# Designing a minibinder against a Saganbacteria nucleotidyltransferase domain

A tryptophan on a loop, a few residues past a pair of arginines, is the landmark of this site. The target is a polymerase beta nucleotidyltransferase domain-containing protein from Saganbacteria. All structures and outcomes here are model predictions, not experimental results.

Target sequence: MFKRKLKMVTKEKADKVVDEIKKAVEPDEIYLFGSYVSGQTKENSDLDICIIKNDVKDKHQLLLKAKKSLINIGLPIDMLLFSKEGFTRRQNIWGSVQYEIFHKGRKVYGK

Starting minibinder, 73 residues: MSKRLRIANRLADGVEYAYAEELGEEPDIDPDDDFMTPEELRNYKLTEEDKRFLREFARREPPYSDFVRRLLA

In silico complex, binder last:
């Protein structure tokens, strides 16, 4: 069914999401994580994204801008945003989401 | 993000937050992040899966071992 094919996370859709976030947010880094990265994608799986950006004054507003830029992609998208310092400080704390992203995720943009 | 991962993260960060408060220290957690407050943690009904996670968390993060033991008692 056409609708179900559009709900699967594909490499093409993931690449488009990354490109849209780069334009909307101007991030320092982007990680993908969760089922897409582990290869365990199911129908209706979210694409899980972590945005690293310094000097964000209004985290909620920036995430809303990013969400609006992605409205036509047709995927459920879960976005997190951290400063680099905040992310780095927690990336080795077992059980934190930053640990999951750093050790099991994949950096797809940034140095 | 899976529900299991979100619950596990909220529990771990919740323990860190509550322990820092017990010590009178500033928790190393952004208050705008998604974690269990001390009140939520106190009232949360831990499943067996939650308990297994918390025991492993305590093993890997030793400062929290005594706090977790008391929480699970």
């Amino acid at each position: 069914m056409f609708k179900r094919k559009l709900k699967m996370v594909t490499k093409e859709k993931a690449d488009k999401v990354v490109d849209e976030i780069k334009k909307a947010v101007e991030p320092d880094e982007i990680y993908l994580f969760g089922s897409y990265v582990s290869g365990q994608t199911k129908e209706n799986s979210d694409l899980d994204i972590c945005i690293i950006k310094n000097d964000v004054k209004d985290k909620h507003q920036l995430l809303l801008k990013a969400k609006k830029s992605l409205i036509n992609i047709g995927l459920p998208i879960d976005m997190l945003l951290f400063s680099k310092e905040g992310f780095t400080r927690r990336q080795n704390i077992w059980g934190s989401v930053q640990y999951e992203i750093f050790h099991k995720g994949r950096k797809v943009y940034g140095k | 993000m899976s529900k299991r991962l979100r619950i596990a993260n909220r529990l771990a960060d919740g323990v860190e937050y509550a322990y820092a408060e017990e010590l009178g220290e500033e928790p190393d957690i952004d208050p705008d992040d998604d974690f269990m407050t001390p009140e939520e943690l106190r009232n949360y009904k831990l499943t067996e899966e939650d308990k297994r996670f918390l025991r492993e968390f305590a093993r890997r993060e030793p400062p929290y071992s005594d706090f977790v033991r008391r929480l699970l008692a």

The binder's first helix lies by target Arg90, Val97 and Glu100, its third helix covers target Trp94, and a loop between them reaches target Arg89 and Lys59. Each design is compared with the template, meaning the best design so far. Substitutions always refer to the binder.

## Phe53 to Gln

Phe53, in the third helix, packs against target Trp94 and Gly95. If Gln replaces it, predicted binding is much poorer. No reliable pose emerges, which suggests that a flexible polar amide cannot replace the aromatic ring against this loop.

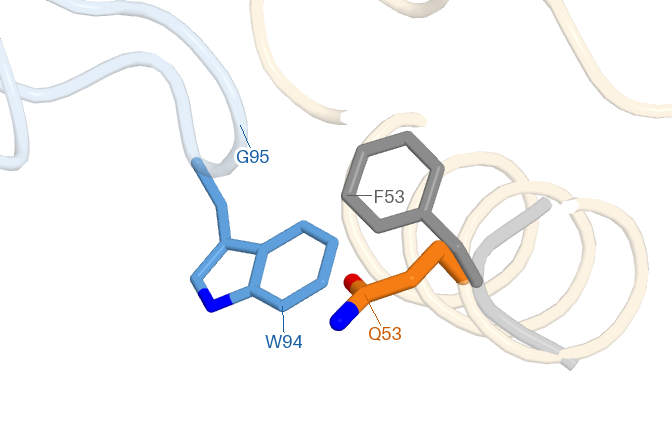
Phe53 to Gln beside target Trp94 and Gly95, with the old side chain gray, the new one orange and target residues blue. These views use one predicted model apiece and draw its polar contacts as dashes; the description keeps to bonds found in a majority of the models.

## Arg60 to Lys

Arg60, later in that helix, rests on target Trp94. With Lys, the modelled interaction is essentially unaffected. Lys also lies against the tryptophan, so either long, positive side chain seems to serve. The template keeps Arg.

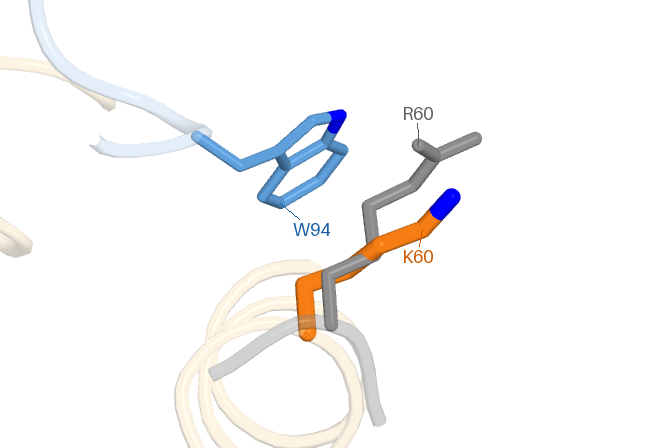
Arg60 to Lys beside target Trp94.

## Ala12 to Arg, Glu16 to Ala, Glu56 to Asp

In the first helix, Ala12 touches target Gly95 and Glu16 forms a salt bridge with target Arg90. In the third, Glu56 leans on target Trp94. The computed verdict on changing all three is a loss, with no dependable pose. Crowding, a missing charge or shorter reach could each contribute, but their effects cannot be separated.

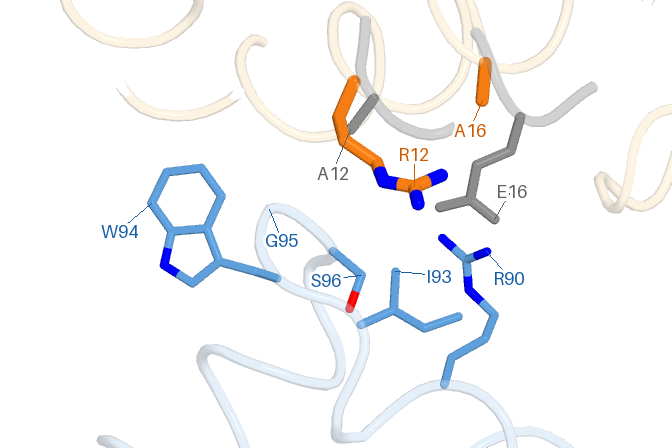
Ala12 to Arg and Glu16 to Ala, with target Arg90 and Ile93 through Ser96.

## Asp33 to Leu

Asp33, in the loop after the first helix, pairs with target Lys59. The Leu variant, modelled with the target, appears to bind more strongly and becomes the template.

Leu packs against target Phe82 and Val97, while binder Asp32 takes over the bridge to Lys59. Binder Asp30 also meets Phe82, and binder Asn9 hydrogen-bonds to the target's Gly95 backbone. The likely benefit is added hydrophobic contact while the lysine still has a partner.

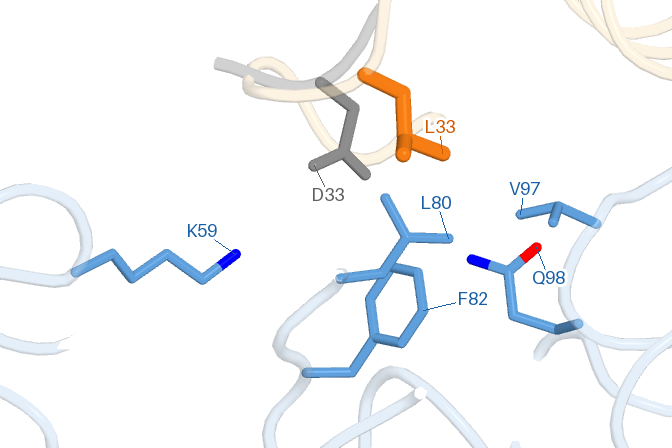
Asp33 to Leu, with target Lys59, Leu80, Phe82, Val97 and Gln98.

## Ile29 to Val

Loop residue Ile29 only grazes target Arg90. With Val there, binding is expected to be comparable. Val is just as peripheral, and a lost bridge between binder Asp30 and target Lys59 has no evident cost. The template is unchanged.

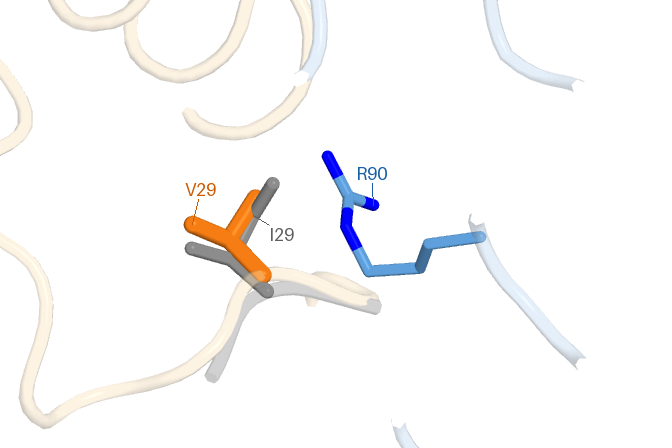
Ile29 to Val near target Arg90.

## Ile7 to Arg

Ile7, in the first helix, has no lasting contact with the target. The predicted interaction suffers with Arg. It makes no steady contact either, but others rearrange: binder Leu33 leaves target Val97, and binder Asn9 switches from the target's Gly95 backbone to that of Val97. The effect is presumably indirect, perhaps through the binder's own packing.

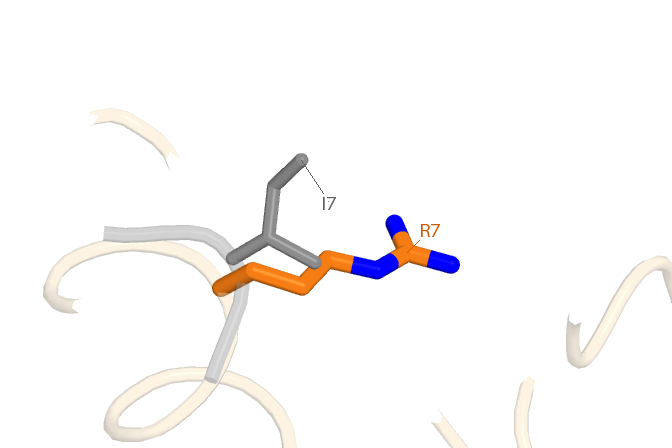
Ile7 to Arg, with no target residue close enough to draw.

## Glu61 to Arg

Glu61, just past the third helix, packs on target Ile93 and Trp94 and hydrogen-bonds to the Trp94 backbone. For Arg, the prediction is a gain, and it joins Leu33 in the template.

Arg retains a backbone bond to Trp94 but loses the packing. Meanwhile binder Asp28 gains a salt bridge to target Arg90, which may account for more than the local contacts do.

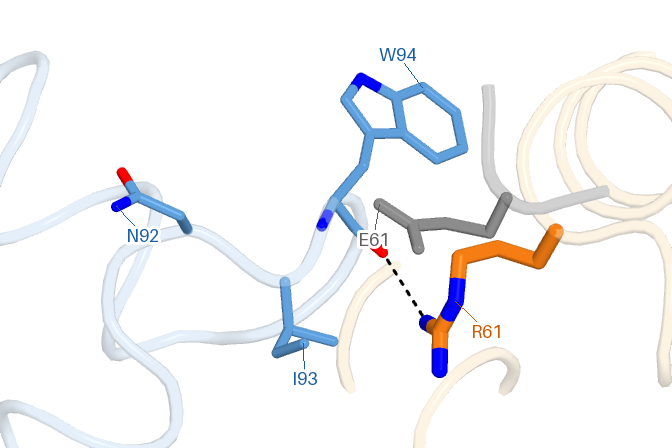
Glu61 to Arg beside target Asn92, Ile93 and Trp94.

## Asp28 to His

Loop residue Asp28 packs on target Arg89, bridges both Arg89 and Arg90, and bonds to Arg90 through its own backbone. In the model, the His variant looks like a weaker binder. Only the backbone bond survives, probably because a mostly neutral ring cannot pair with the arginines as a carboxylate does.

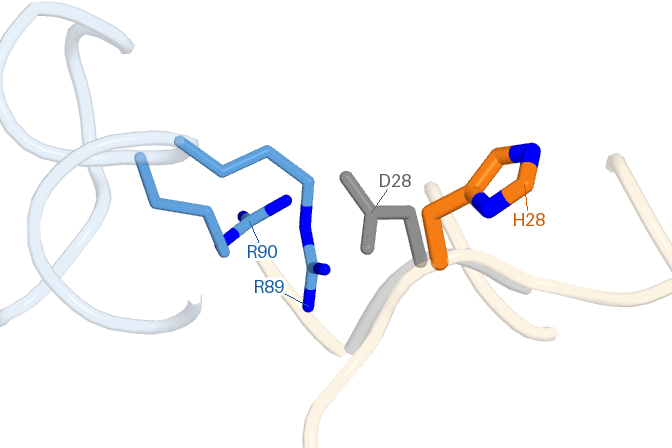
Asp28 to His beside target Arg89 and Arg90.

## Asp30 to Glu

In this template, Asp30 bridges target Lys59 and packs on target Phe82. If it is lengthened to Glu, predicted binding is poorer. Glu keeps Phe82 but pairs with target Arg89 instead, and binder Asp28 loses its bridge to target Arg90. The extra methylene seems to redirect the charge and upset the neighboring pairs.

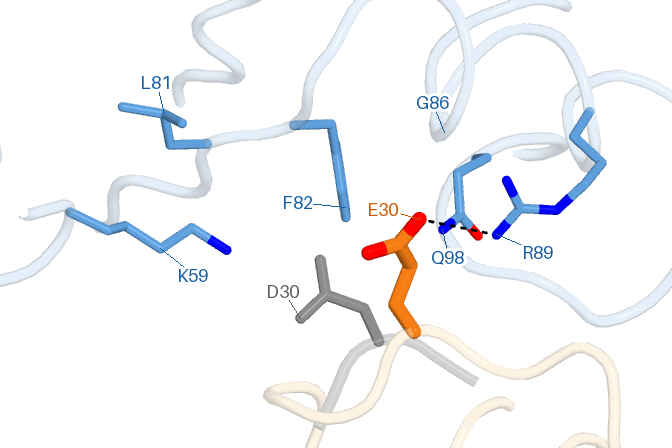
Asp30 to Glu, with target residues including Lys59, Phe82 and Arg89.

## Asp13 to Ser

Asp13 forms a salt bridge from the first helix to target Arg90. The computed interaction weakens with Ser, which makes no steady target contact. Binder Asn9 again shifts from the target's Gly95 backbone to Val97. Losing the charge pair is the simplest explanation.

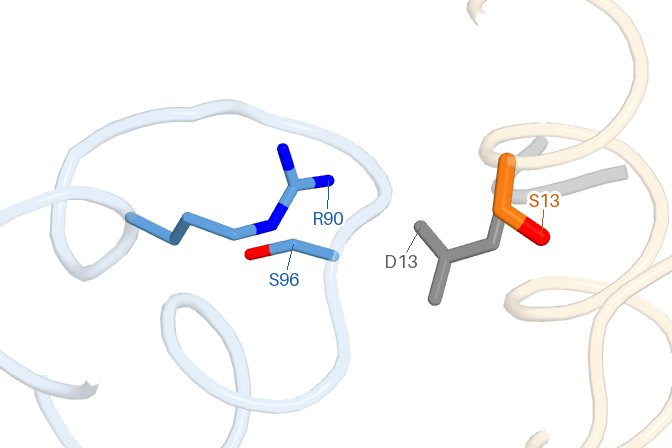
Asp13 to Ser, with target Arg90 and Ser96.

## Glu16 to Lys

Glu16, one turn further along, also bridges target Arg90. The modelled verdict on Lys is a large loss, and no convincing pose is found. Reversing the charge probably turns attraction into repulsion. The earlier design containing Ala16 also lost ground, although it had other substitutions.

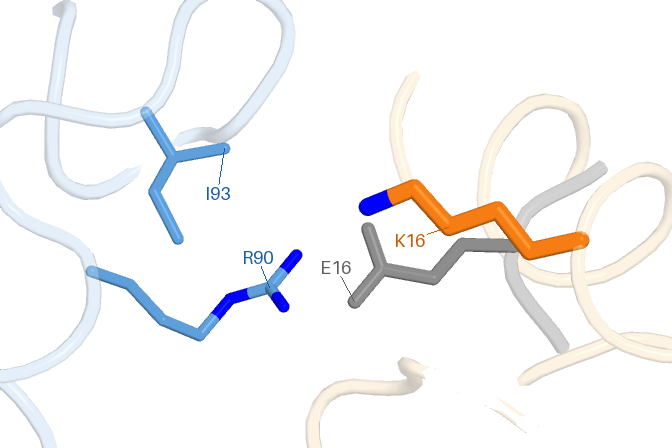
Glu16 to Lys, with target Arg90 and Ile93.

## Arg60 to Gln, Arg61 to Glu, Pro63 to Glu

Arg60 lies on target Trp94, Arg61 bonds to that residue's backbone, and Pro63, in the fourth helix, has no steady target contact. The triple variant is predicted to be a stronger binder and becomes the template.

The pose shifts. Gln60 packs on target Ile93, the restored Glu61 packs on target Arg89, and Glu63 makes no lasting contact. Binder Met1 gains target Phe33 and Leu80, and binder Leu5 gains target Val97. Among the losses is the bridge from binder Asp28 to target Arg89.

A more negative binder may suit this arginine-bearing surface, but no single substitution can take the credit. Arg61 beat Glu earlier, so the preference there may depend on the neighbors and pose.

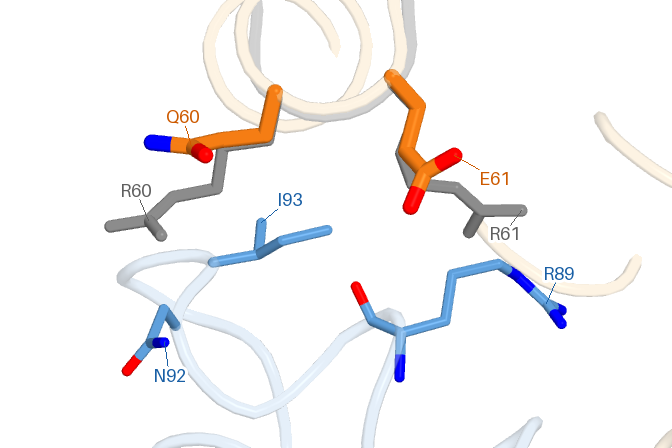
Arg61 to Glu and Arg60 to Gln near target Arg89, Asn92 and Ile93, with the old binder laid onto the new pose.

## Glu61 to Val

Glu61 now rests against target Arg89. With Val in its place, binding is expected to be poorer. Val still touches Arg89, but binder Asn9, Pro31 and Leu33 lose contacts with target Gln98, Lys59 and His60, respectively. A short, branched side chain may support the pose less well than the long, polar Glu or Arg.

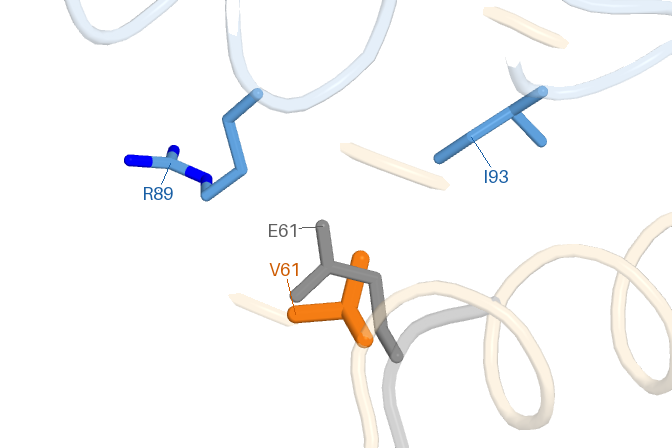
Glu61 to Val, with target Arg89 and Ile93.

## Asp30 to Tyr, Asp32 to Arg, Leu33 to Gln

The Asp30 backbone bonds to target Lys59, Asp32 brushes target Lys59 and Leu80, and Leu33 packs on target Lys59 and His60. The predicted interaction suffers badly when all three change.

Tyr30 makes broad contact, including target Val56 and Phe82. However, Arg32 puts positive charge near Lys59, Gln33 hardly reaches that lysine, and binder Pro31 loses its backbone bond to it. Repulsion and lost leucine packing are plausible causes, though neither is isolated.

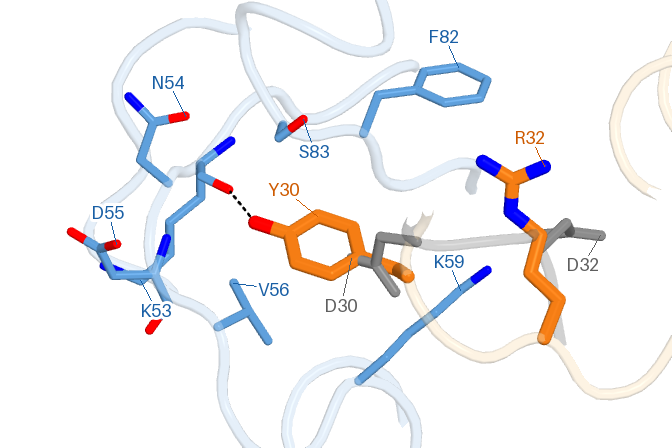
Asp30 to Tyr and Asp32 to Arg, with target residues including Lys53, Val56, Lys59 and Phe82.

## Leu5 to Ile

Leu5, in the first helix, packs against target Val97 and Glu100. Ile comes out of the modelling as a loss. It keeps only Val97, while binder Met1 loses target Asp78 and Val97, and binder Asn9 loses target Arg90. Branching nearer the backbone may seat this helix less well, despite new contacts from the third helix.

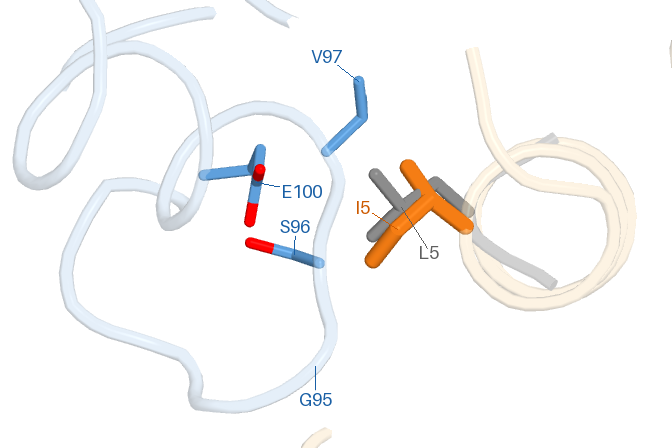
Leu5 to Ile, with target Gly95, Ser96, Val97 and Glu100.

## Glu56 to Tyr

Glu56 lies against target Trp94. Modelled in the complex, the Tyr variant seems to bind more weakly. Tyr packs on the same tryptophan, so the contacts do not explain the drop.

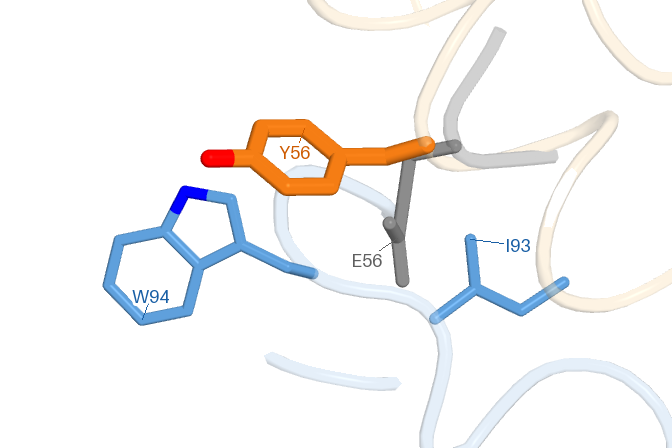
Glu56 to Tyr beside target Ile93 and Trp94.

## Asp13 to Asn

Asp13 still forms its salt bridge with target Arg90. If Asn replaces it, predicted binding is far poorer. Asn hydrogen-bonds to Arg90, but binder Asn9 loses target Arg90 and Gln98, and binder Leu5 leaves target Val97. Since Asn nearly matches Asp in shape, the charge is probably what matters.

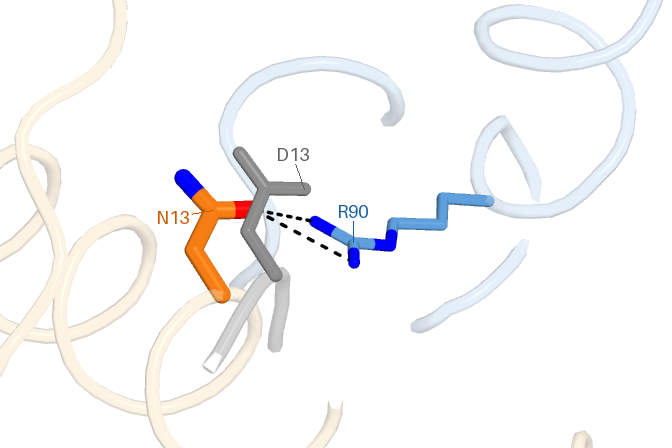
Asp13 to Asn beside target Arg90.

## Asp13 to Tyr

Here Tyr replaces the same partner of target Arg90. The modelled interaction suffers greatly. The ring packs on the arginine, but binder Leu5 and Asn9 lose the same contacts as with Asn13. Packing apparently cannot replace the salt bridge.

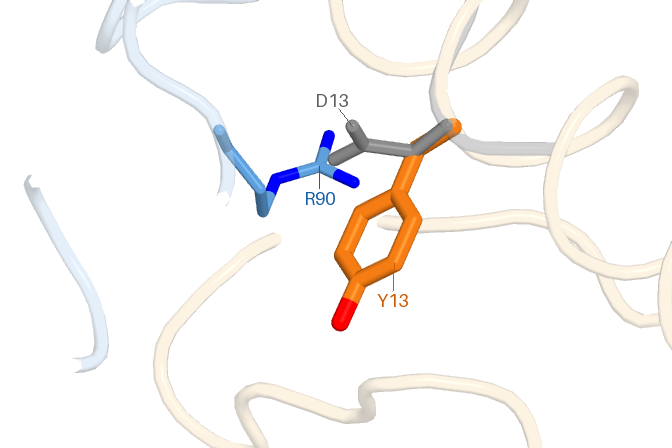
Asp13 to Tyr beside target Arg90, with the old binder laid onto the new pose.

## The best design and what the target wants

The best design carries Asp33 to Leu, Arg60 to Gln and Pro63 to Glu, with Glu61 back as it began. It is predicted to bind far better than the starting design, with a confidently modelled interface.

Final sequence: MSKRLRIANRLADGVEYAYAEELGEEPDIDPDLDFMTPEELRNYKLTEEDKRFLREFARQEPEYSDFVRRLLA

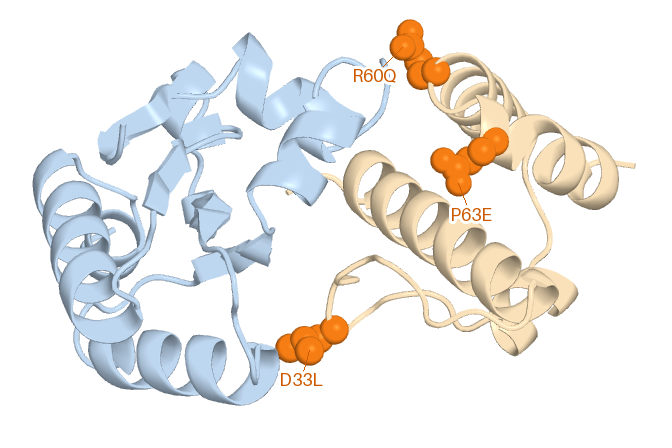
The final complex, with the target pale blue, the binder pale orange and side chains that differ from the start as orange spheres.

Above all, the predictions favor acids facing the target's arginines: binder Asp13 against Arg90, and binder Glu16 against Arg89 and Arg90. In the earlier pose, the binder's loop also prefers Asp to His at 28 and Asp to Glu at 30.

They also favor well-fitted hydrophobic side chains in the binder: Phe53 on the target's tryptophan loop, finally at Gly95 and Ser96, Leu5 on target Val97 and Glu100, and Leu33 by target Lys59 and His60. Binder Met1, Arg6, Asn9 and Phe57 add contacts in the final model but are never varied. Binder position 61 seems to suit a long, polar side chain, while 29 and 60 tolerate conservative changes.

The models argue against neutralizing binder Asp13, reversing the charge at 16, making 53 polar, or placing Ile at 5, Arg at 7 or Tyr at 56. Positive charge beside target Lys59 is also suspect, though it appears only alongside other substitutions.